# Recognizing a cupin domain with a helical minibinder

A surface that mixes charges, exposed backbone and nonpolar patches poses a problem of competing demands. Polar groups give up water when a partner arrives and need compensating bonds, while nonpolar groups need a close fit. This site, on a cupin domain-containing protein from Eubacteriales, presents all of these across strands and loops.

Target sequence: MVRYKEKLISSPRPNMLGGEGTAMVTPLFEKGEYRGHARLMSVLTLEPGCTVGEHKHEGEEEFVYILSGNAIYYDNGVQKEMKAGDTAITISGQTHRIDNKGTESLKYLAMVLTYDEA

Starting 68-residue binder: NLARYLREAKRLRRILRRKPAKRMSRREQLSVALQLRSLVQQVQEAGITDPELIQVISDVQDALYGPQ

Computed backbone of the complex, before any changes:
């Protein structure tokens, strides 16, 4: 199955995980359209000043791939910079937070794989 | 239309509160996800930015997909 870009639907998530501003979340496919153990498979868009708050994963892991823009990324408490093409993983027991402190829109692919059924 | 959208969002939220997504079959999850998708599309086309509606839709997303 192919889903064309014009069929993607973005939804606002205000103060996502205690962050600042509103994250726009765009699922690539809806839950139930895929068989894999994943609960999130989406592009997130953060305008300048927007953040996704620090949070911990349990029984799951999250992959992040930066599509465009620049991120200040807190990798298990350690501040790092990411740009287009950079990737990160947060495994069970770890925390992360992502901030757009730049001047351009930040877009990244996020995928949360669950260790058990989601 | 705001009142109707809010009722629809609250109905989806109630469904997921009574039966968590992890206890739903794949087909049940897809049904709720497609109804939410349709609702979000209609709300955006109507240009509605009501804070309560946005928050209820966000609650449905958290219940269906889990927090990020």
């Amino acid at each position: 199955m192919v889903r064309y870009k014009e069929k993607l639907i973005s939804s606002p998530r205000p103060n996502m995980l205690g962050g600042e501003g509103t994250a726009m979340v765009t699922p690539l496919f809806e839950k139930g359209e895929y068989r894999g153990h994943a609960r999130l498979m989406s592009v997130l868009t953060l305008e300048p000043g927007c953040t996704v708050g620090e949070h911990k994963h349990e029984g799951e892991e999250e992959f992040v791939y930066i599509l465009s823009g620049n991120a200040i990324y807190y990798d298990n408490g350690v501040q790092k910079e990411m740009k287009a093409g950079d990737t990160a993983i947060t495994i069970s027991g770890q925390t992360h937070r992502i901030d757009n402190k730049g001047t351009e829109s930040l877009k990244y692919l996020a995928m949360v794989l669950t260790y058990d059924e989601a | 239309n705001l009142a109707r959208y809010l009722r629809e969002a609250k109905r989806l939220r109630r469904i997921l509160r009574r039966k968590p997504a992890k206890r739903m079959s794949r087909r049940e999850q897809l049904s709720v996800a497609l109804q939410l998708r349709s609702l979000v599309q209609q709300v955006q086309e109507a240009g509605i930015t009501d804070p309560e509606l946005i928050q209820v839709i966000s609650d449905v997303q958290d219940a269906l997909y889990g927090p990020q």

The binder faces the site with its second and third helices and its tail. Each variant is made from, and compared with, the template, meaning the best design so far. All structures and binding effects described here are computed, not measured.

## R26Y

In helix 2, the binder's R26 lies against the target's G32 and R35, hydrogen bonding to the G32 backbone despite the nearby positive charge of R35. Computed against the template, R26Y is negative for binding.

Tyrosine touches the same residues but bonds to the R35 backbone instead, and the binder's L64 loses its backbone hydrogen bond to the target's K31. Relief from charge repulsion apparently does not repay these changes.

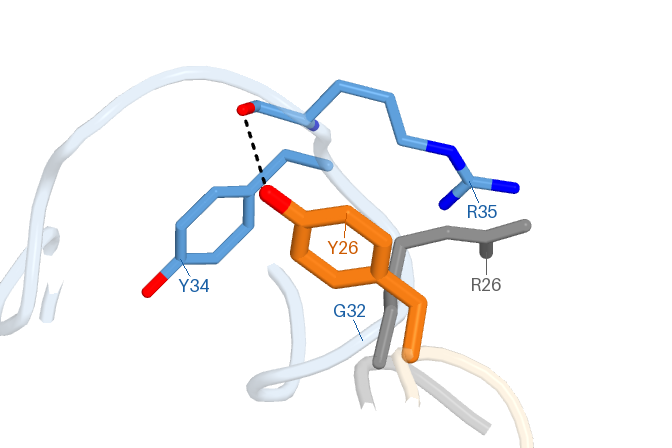
R26Y beside the target's G32, Y34 and R35, with the old side chain gray, the new one orange and target residues blue. In every panel, a dashed line is a polar contact in that particular model; only those that persist from model to model count as bonds in the text.

## R26I and R37Y

This variant replaces R26 together with R37, also in helix 2. R37 forms a salt bridge with the target's E30, bonds to the K7 backbone and rests against I9, close to the positive R3. Against the target, the pair makes for a far worse predicted binder.

The complex cannot be modelled reliably, so neither new side chain has contacts to interpret. Losing both arginines' polar bonds is a plausible cause, but their shares cannot be separated.

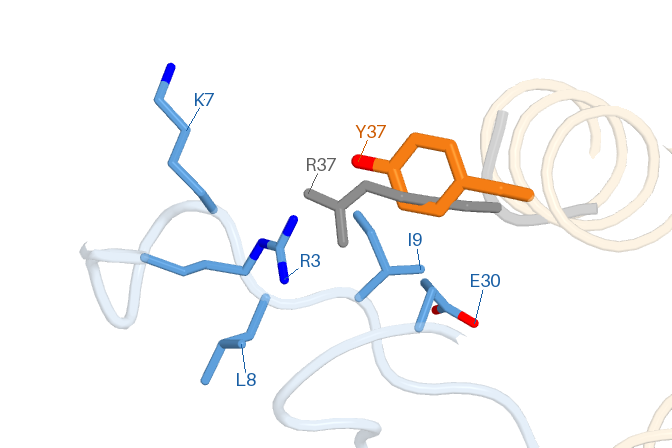
R37Y with the target's R3, K7, L8, I9 and E30.

## Q29R and I54V

The binder's Q29, in helix 2, leans on the target's K31, while I54, in helix 3, covers the target's P12 and P14. Carrying Q29R and I54V, the binder forms a predicted interaction weaker than the template's.

R29 stays against K31 and gains a salt bridge with the target's E117; V54 still meets both prolines. The contacts do not explain the decline, which could come from either mutation.

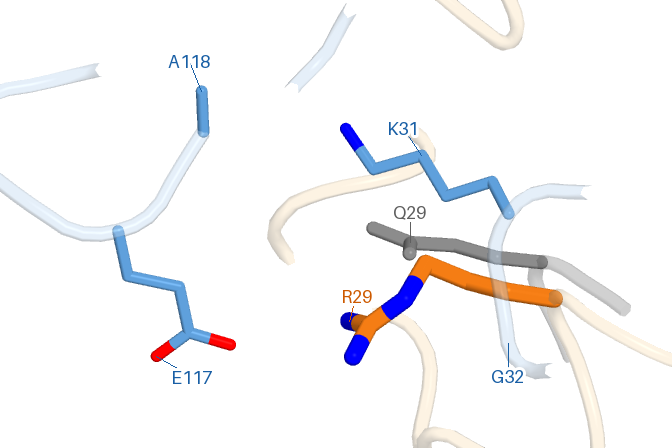
Q29R with the target's K31, G32, E117 and A118.

## D62P

The binder's D62, in helix 3, forms a salt bridge with the target's R13. With D62P applied, binding is expected to be reduced.

Proline touches R13 but cannot pair with its charge, and the binder's S58 also loses its hydrogen bond to that arginine. The missing charge is a likely cause, perhaps compounded by proline's tendency to distort helices.

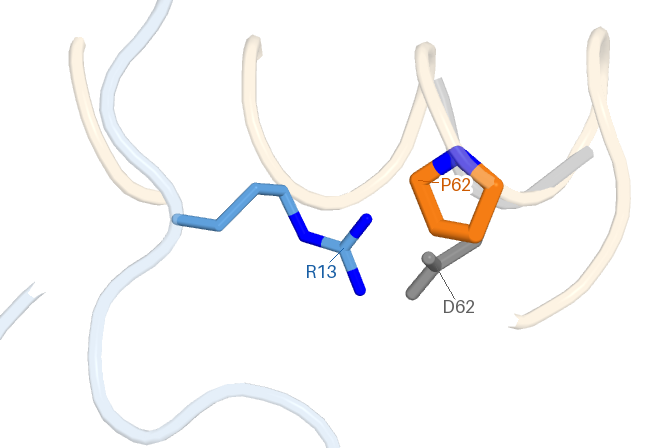
D62P beside the target's R13.

## L30G and D62E

The binder's L30, in helix 2, lies over the target's G32 and E33, and D62 pairs with the target's R13. Computed against the template, L30G with D62E is positive for binding, and the variant becomes the template.

Glycine only grazes the target's K31 and G32, while glutamate keeps the salt bridge. The binder's Q29 gains a hydrogen bond to K31 and S58 settles against R13, although the tail loses some contact. Glutamate's longer reach may suit R13, but this variant cannot assign the credit.

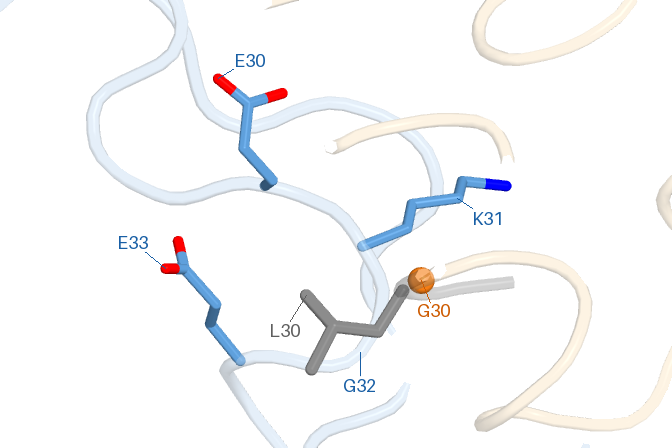
L30G with the target's E30, K31, G32 and E33.

## R37L and Q61Y

The binder's R37 bridges to the target's E30 and bonds to the K7 backbone. Q61, in helix 3, hydrogen bonds to the target's S11 and lies against R13. Against the target, R37L with Q61Y makes for a far worse binder in the prediction.

L37 retains only the contact with I9, and Y61 only that with R13; the binder's S58 also stops bonding to R13. Polar bonds disappear from both helices without replacement, so either mutation could be costly.

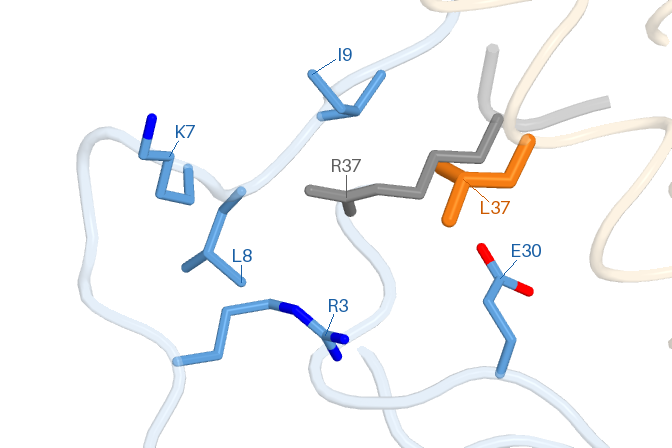
R37L with the target's R3, K7, L8, I9 and E30.

## Q61F

Here the binder's Q61, with its bond to the target's S11 and its contact with R13, changes alone. Carrying Q61F, the binder forms a modelled interaction stronger than the template's, and the mutation is retained.

Phenylalanine gives up the hydrogen bond but still touches S11 and R13, and it reaches the target's V25, P27 and L40. Covering this nonpolar patch probably repays the lost bond. Tyrosine did not reach the patch, though its accompanying R37L prevents a clean comparison.

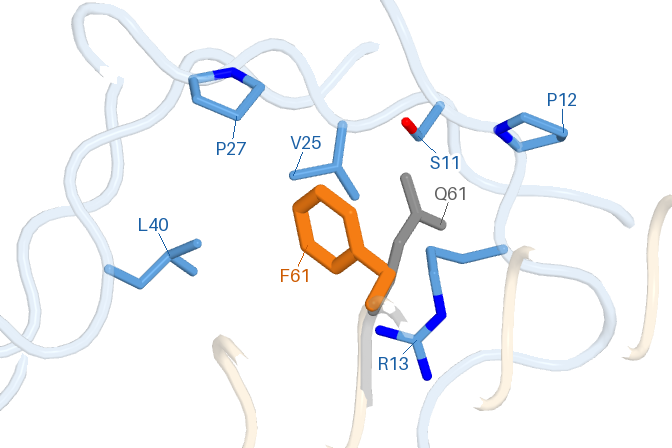
Q61F with the target's S11, P12, R13, V25, P27 and L40.

## Q29F

In this template, the binder's Q29 both touches the target's K31 and hydrogen bonds to it. With Q29F applied, predicted binding is greatly reduced.

The ring touches K31 without bonding to it. The binder's Y65 loses its hold on K31, including a hydrogen bond to its backbone, and F61 loses contact with the target's L40. A larger side chain here may disturb the seating of helix 3.

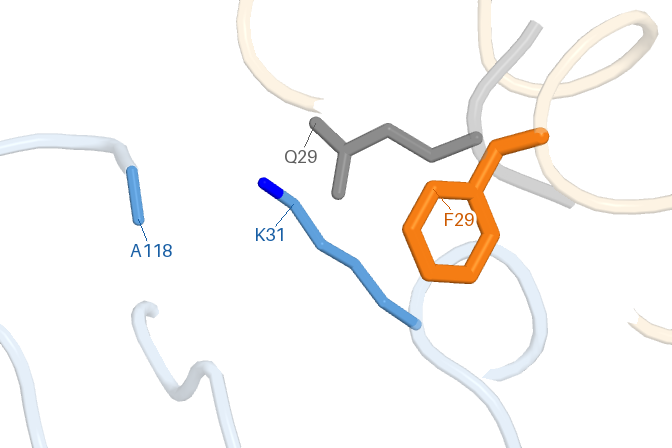
Q29F with the target's K31 and A118.

## A33L

The binder's A33, in helix 2, makes only glancing contact with the target's E30 and K31. Computed against the template, A33L is strongly negative for binding.

Leucine presses against K31, but the binder's Q29 loses that residue entirely and R37 no longer nestles against E30. The small alanine probably leaves room that its neighbors need to engage the loop.

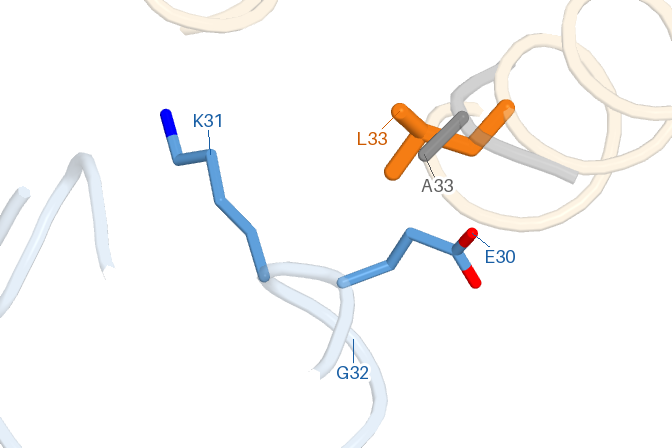
A33L with the target's E30, K31 and G32.

## G30L

The binder's G30 scarcely meets the target's K31 and G32, and G30L restores the original residue. Against the target, this makes for a better predicted binder, which becomes the template and keeps F61 and E62.

Leucine again covers the target's G32 and E33, and the binder's R26 regains close contact with G32 and R35. Some hydrogen bonds go, including that from Q29 to K31. Better coverage and leucine's greater helix propensity probably outweigh them. The result suggests that D62E drove the earlier joint gain, although the background has since changed.

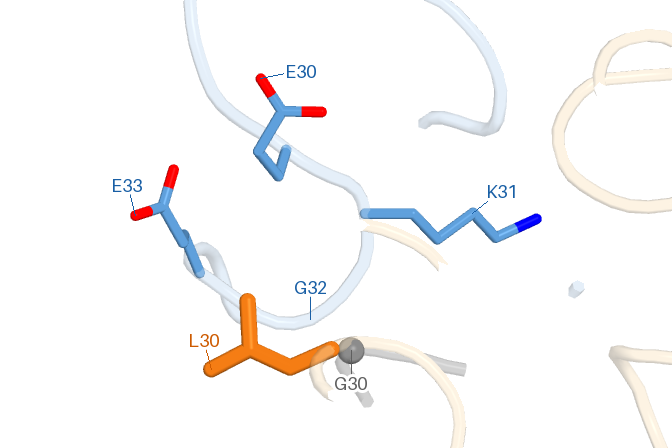
G30L with the target's E30, K31, G32 and E33.

## V40T

The binder's V40, in helix 2, rests against the target's I9. Carrying V40T, the binder forms a predicted interaction that roughly matches the template's, so valine stays.

Threonine keeps the I9 contact and also touches the target's S11. Its similar branched shape probably explains the tolerance.

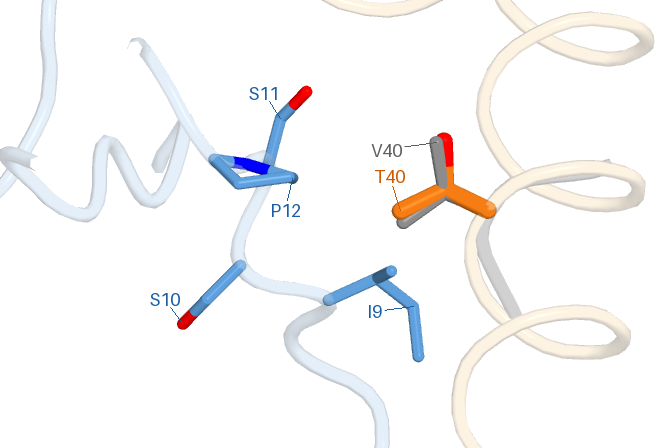
V40T with the target's I9, S10, S11 and P12.

## Y65K

The binder's Y65, near the end of helix 3, lies against the target's P27, K31 and L40. It hydrogen bonds to E30 and the K31 backbone, while its own backbone bonds to R39. With Y65K applied, binding is expected to be sharply reduced.

Lysine keeps none of this but forms a salt bridge with the target's E30, while the binder's R37 loses its own bridge to that glutamate. The variant seems merely to exchange one ion pair for another while surrendering the ring's contacts.

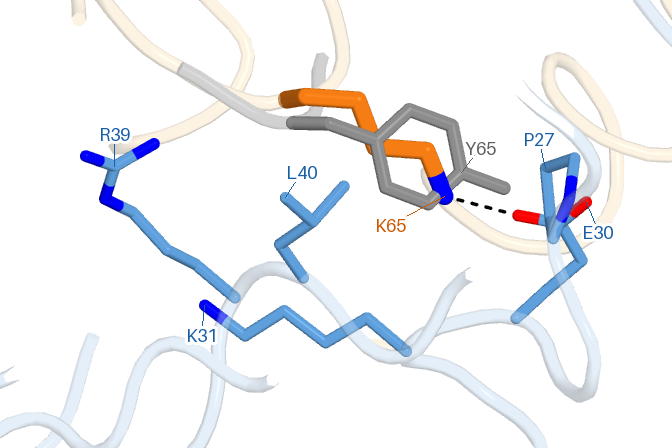
Y65K with the target's P27, E30, K31, R39 and L40.

## L34I

The binder's L34, in helix 2, only brushes the target's E30. Computed against the template, L34I is essentially flat for binding and is not adopted.

Isoleucine makes no lasting contact with the target, consistent with a peripheral position that has little to lose.

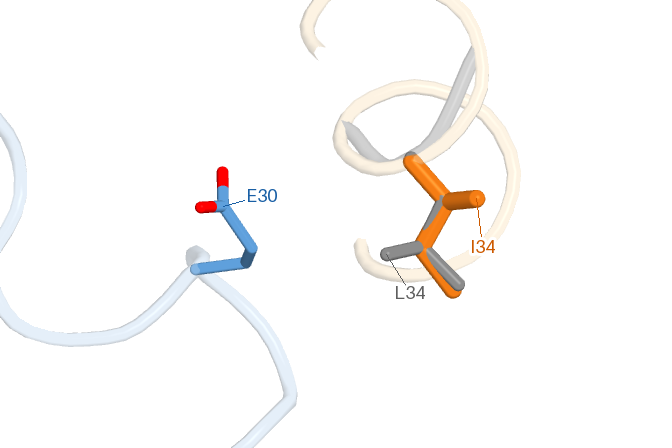
L34I near the target's E30.

## Y65Q

Glutamine replaces the binder's Y65, which spans the target's P27 and L40 and bonds to E30 and K31. Against the target, Y65Q makes for a much worse modelled binder.

Q65 makes only faint contacts, and the binder's F61 loses the target's V25 and P27. Hydrogen bonding capacity alone seems insufficient here, and the tyrosine ring may also help seat its aromatic neighbor.

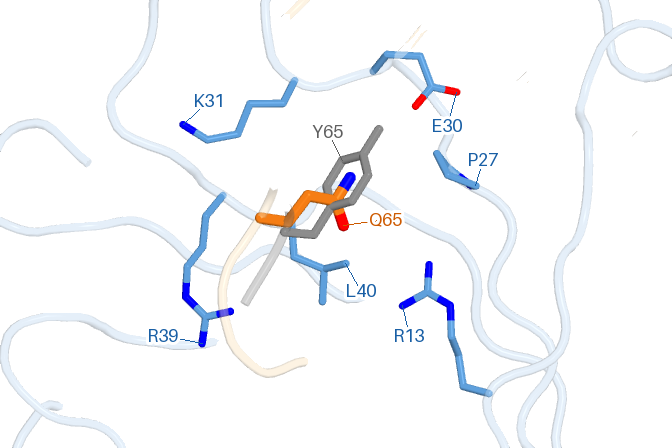
Y65Q with the target's R13, P27, E30, K31, R39 and L40.

## Y65S

Serine offers a hydroxyl at binder position 65 without the ring that meets the target's P27, K31 and L40. Carrying Y65S, the binder forms a predicted interaction far weaker than the template's.

Only the backbone bond to the target's R39 survives at this position, and the binder's L64 loses its bond to K31. All three replacements suggest that the site needs tyrosine's combination of broad surface and distant hydroxyl.

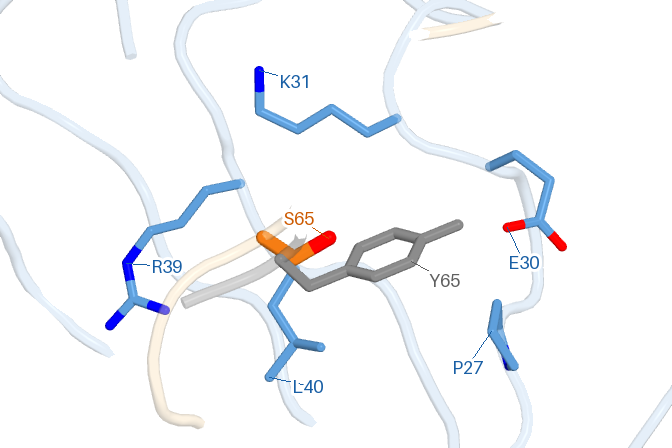
Y65S with the target's P27, E30, K31, R39 and L40.

## E62W

The binder's E62 holds the salt bridge with the target's R13. With E62W applied, computed binding is greatly reduced.

Tryptophan lies against the target's R13 and L17 but supplies no countercharge. As with proline, nonpolar contact appears to be a poor substitute for an acid.

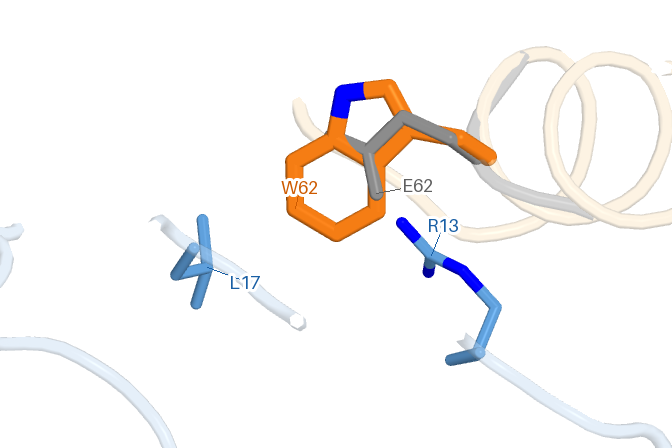
E62W with the target's R13 and L17.

## R37E

The binder's R37 sits between opposite charges, bridging to the target's E30 near the positive R3 while bonding to the K7 backbone. Computed against the template, R37E is strongly negative for binding.

Glutamate gains a salt bridge with R3 and still touches I9, but it loses the K7 bond and faces E30 with a like charge. Pairing with E30 and the backbone appears to matter more than satisfying R3.

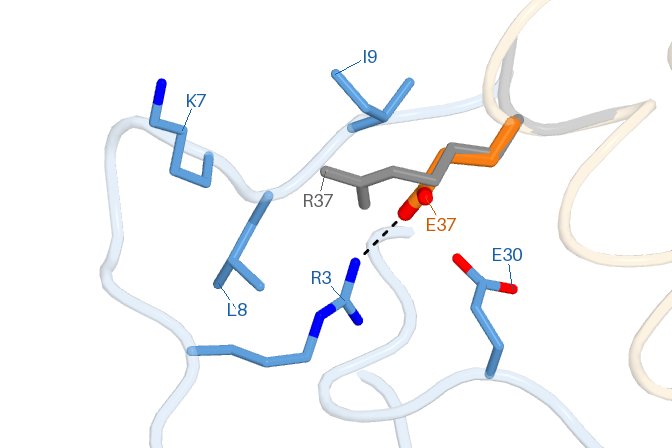
R37E with the target's R3, K7, L8, I9 and E30.

## What the site asks of a binder

The best design differs from the start by Q61F and D62E. It is predicted to bind far better, with a confidently modelled interface.

Final sequence: NLARYLREAKRLRRILRRKPAKRMSRREQLSVALQLRSLVQQVQEAGITDPELIQVISDVFEALYGPQ

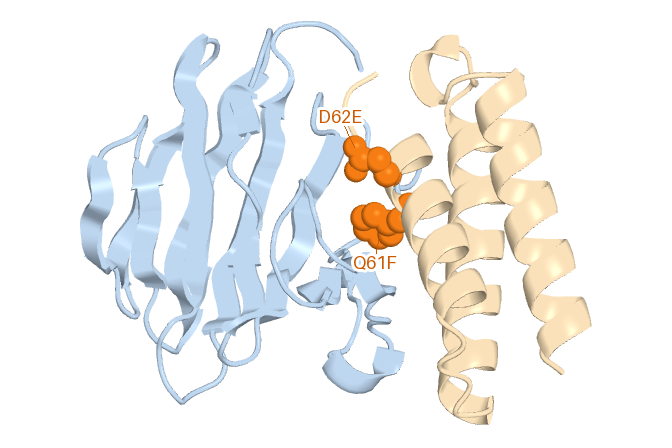
The final complex, with the target pale blue, the binder pale orange and the side chains that differ from the start as orange spheres.

On helix 3, the predictions favor phenylalanine at 61 to cover the target's V25, P27 and L40, and tyrosine at 65 to share that patch while bonding to E30 and K31. Position 62 calls for an acid facing the target's R13, probably best glutamate.

On helix 2, they favor arginine at 37 for the target's E30 and K7 backbone, and arginine at 26 and leucine at 30 along the loop around the target's G32. Positions 34 and 40 tolerate the conservative changes tried.

The predictions disfavor added bulk at 29 and 33, where the binder meets the target's K31, as well as losing the ring at 65, removing the charge at 62 or reversing it at 37. They reward nonpolar coverage that leaves the existing salt bridges intact, and give little for a new contact that displaces its neighbors.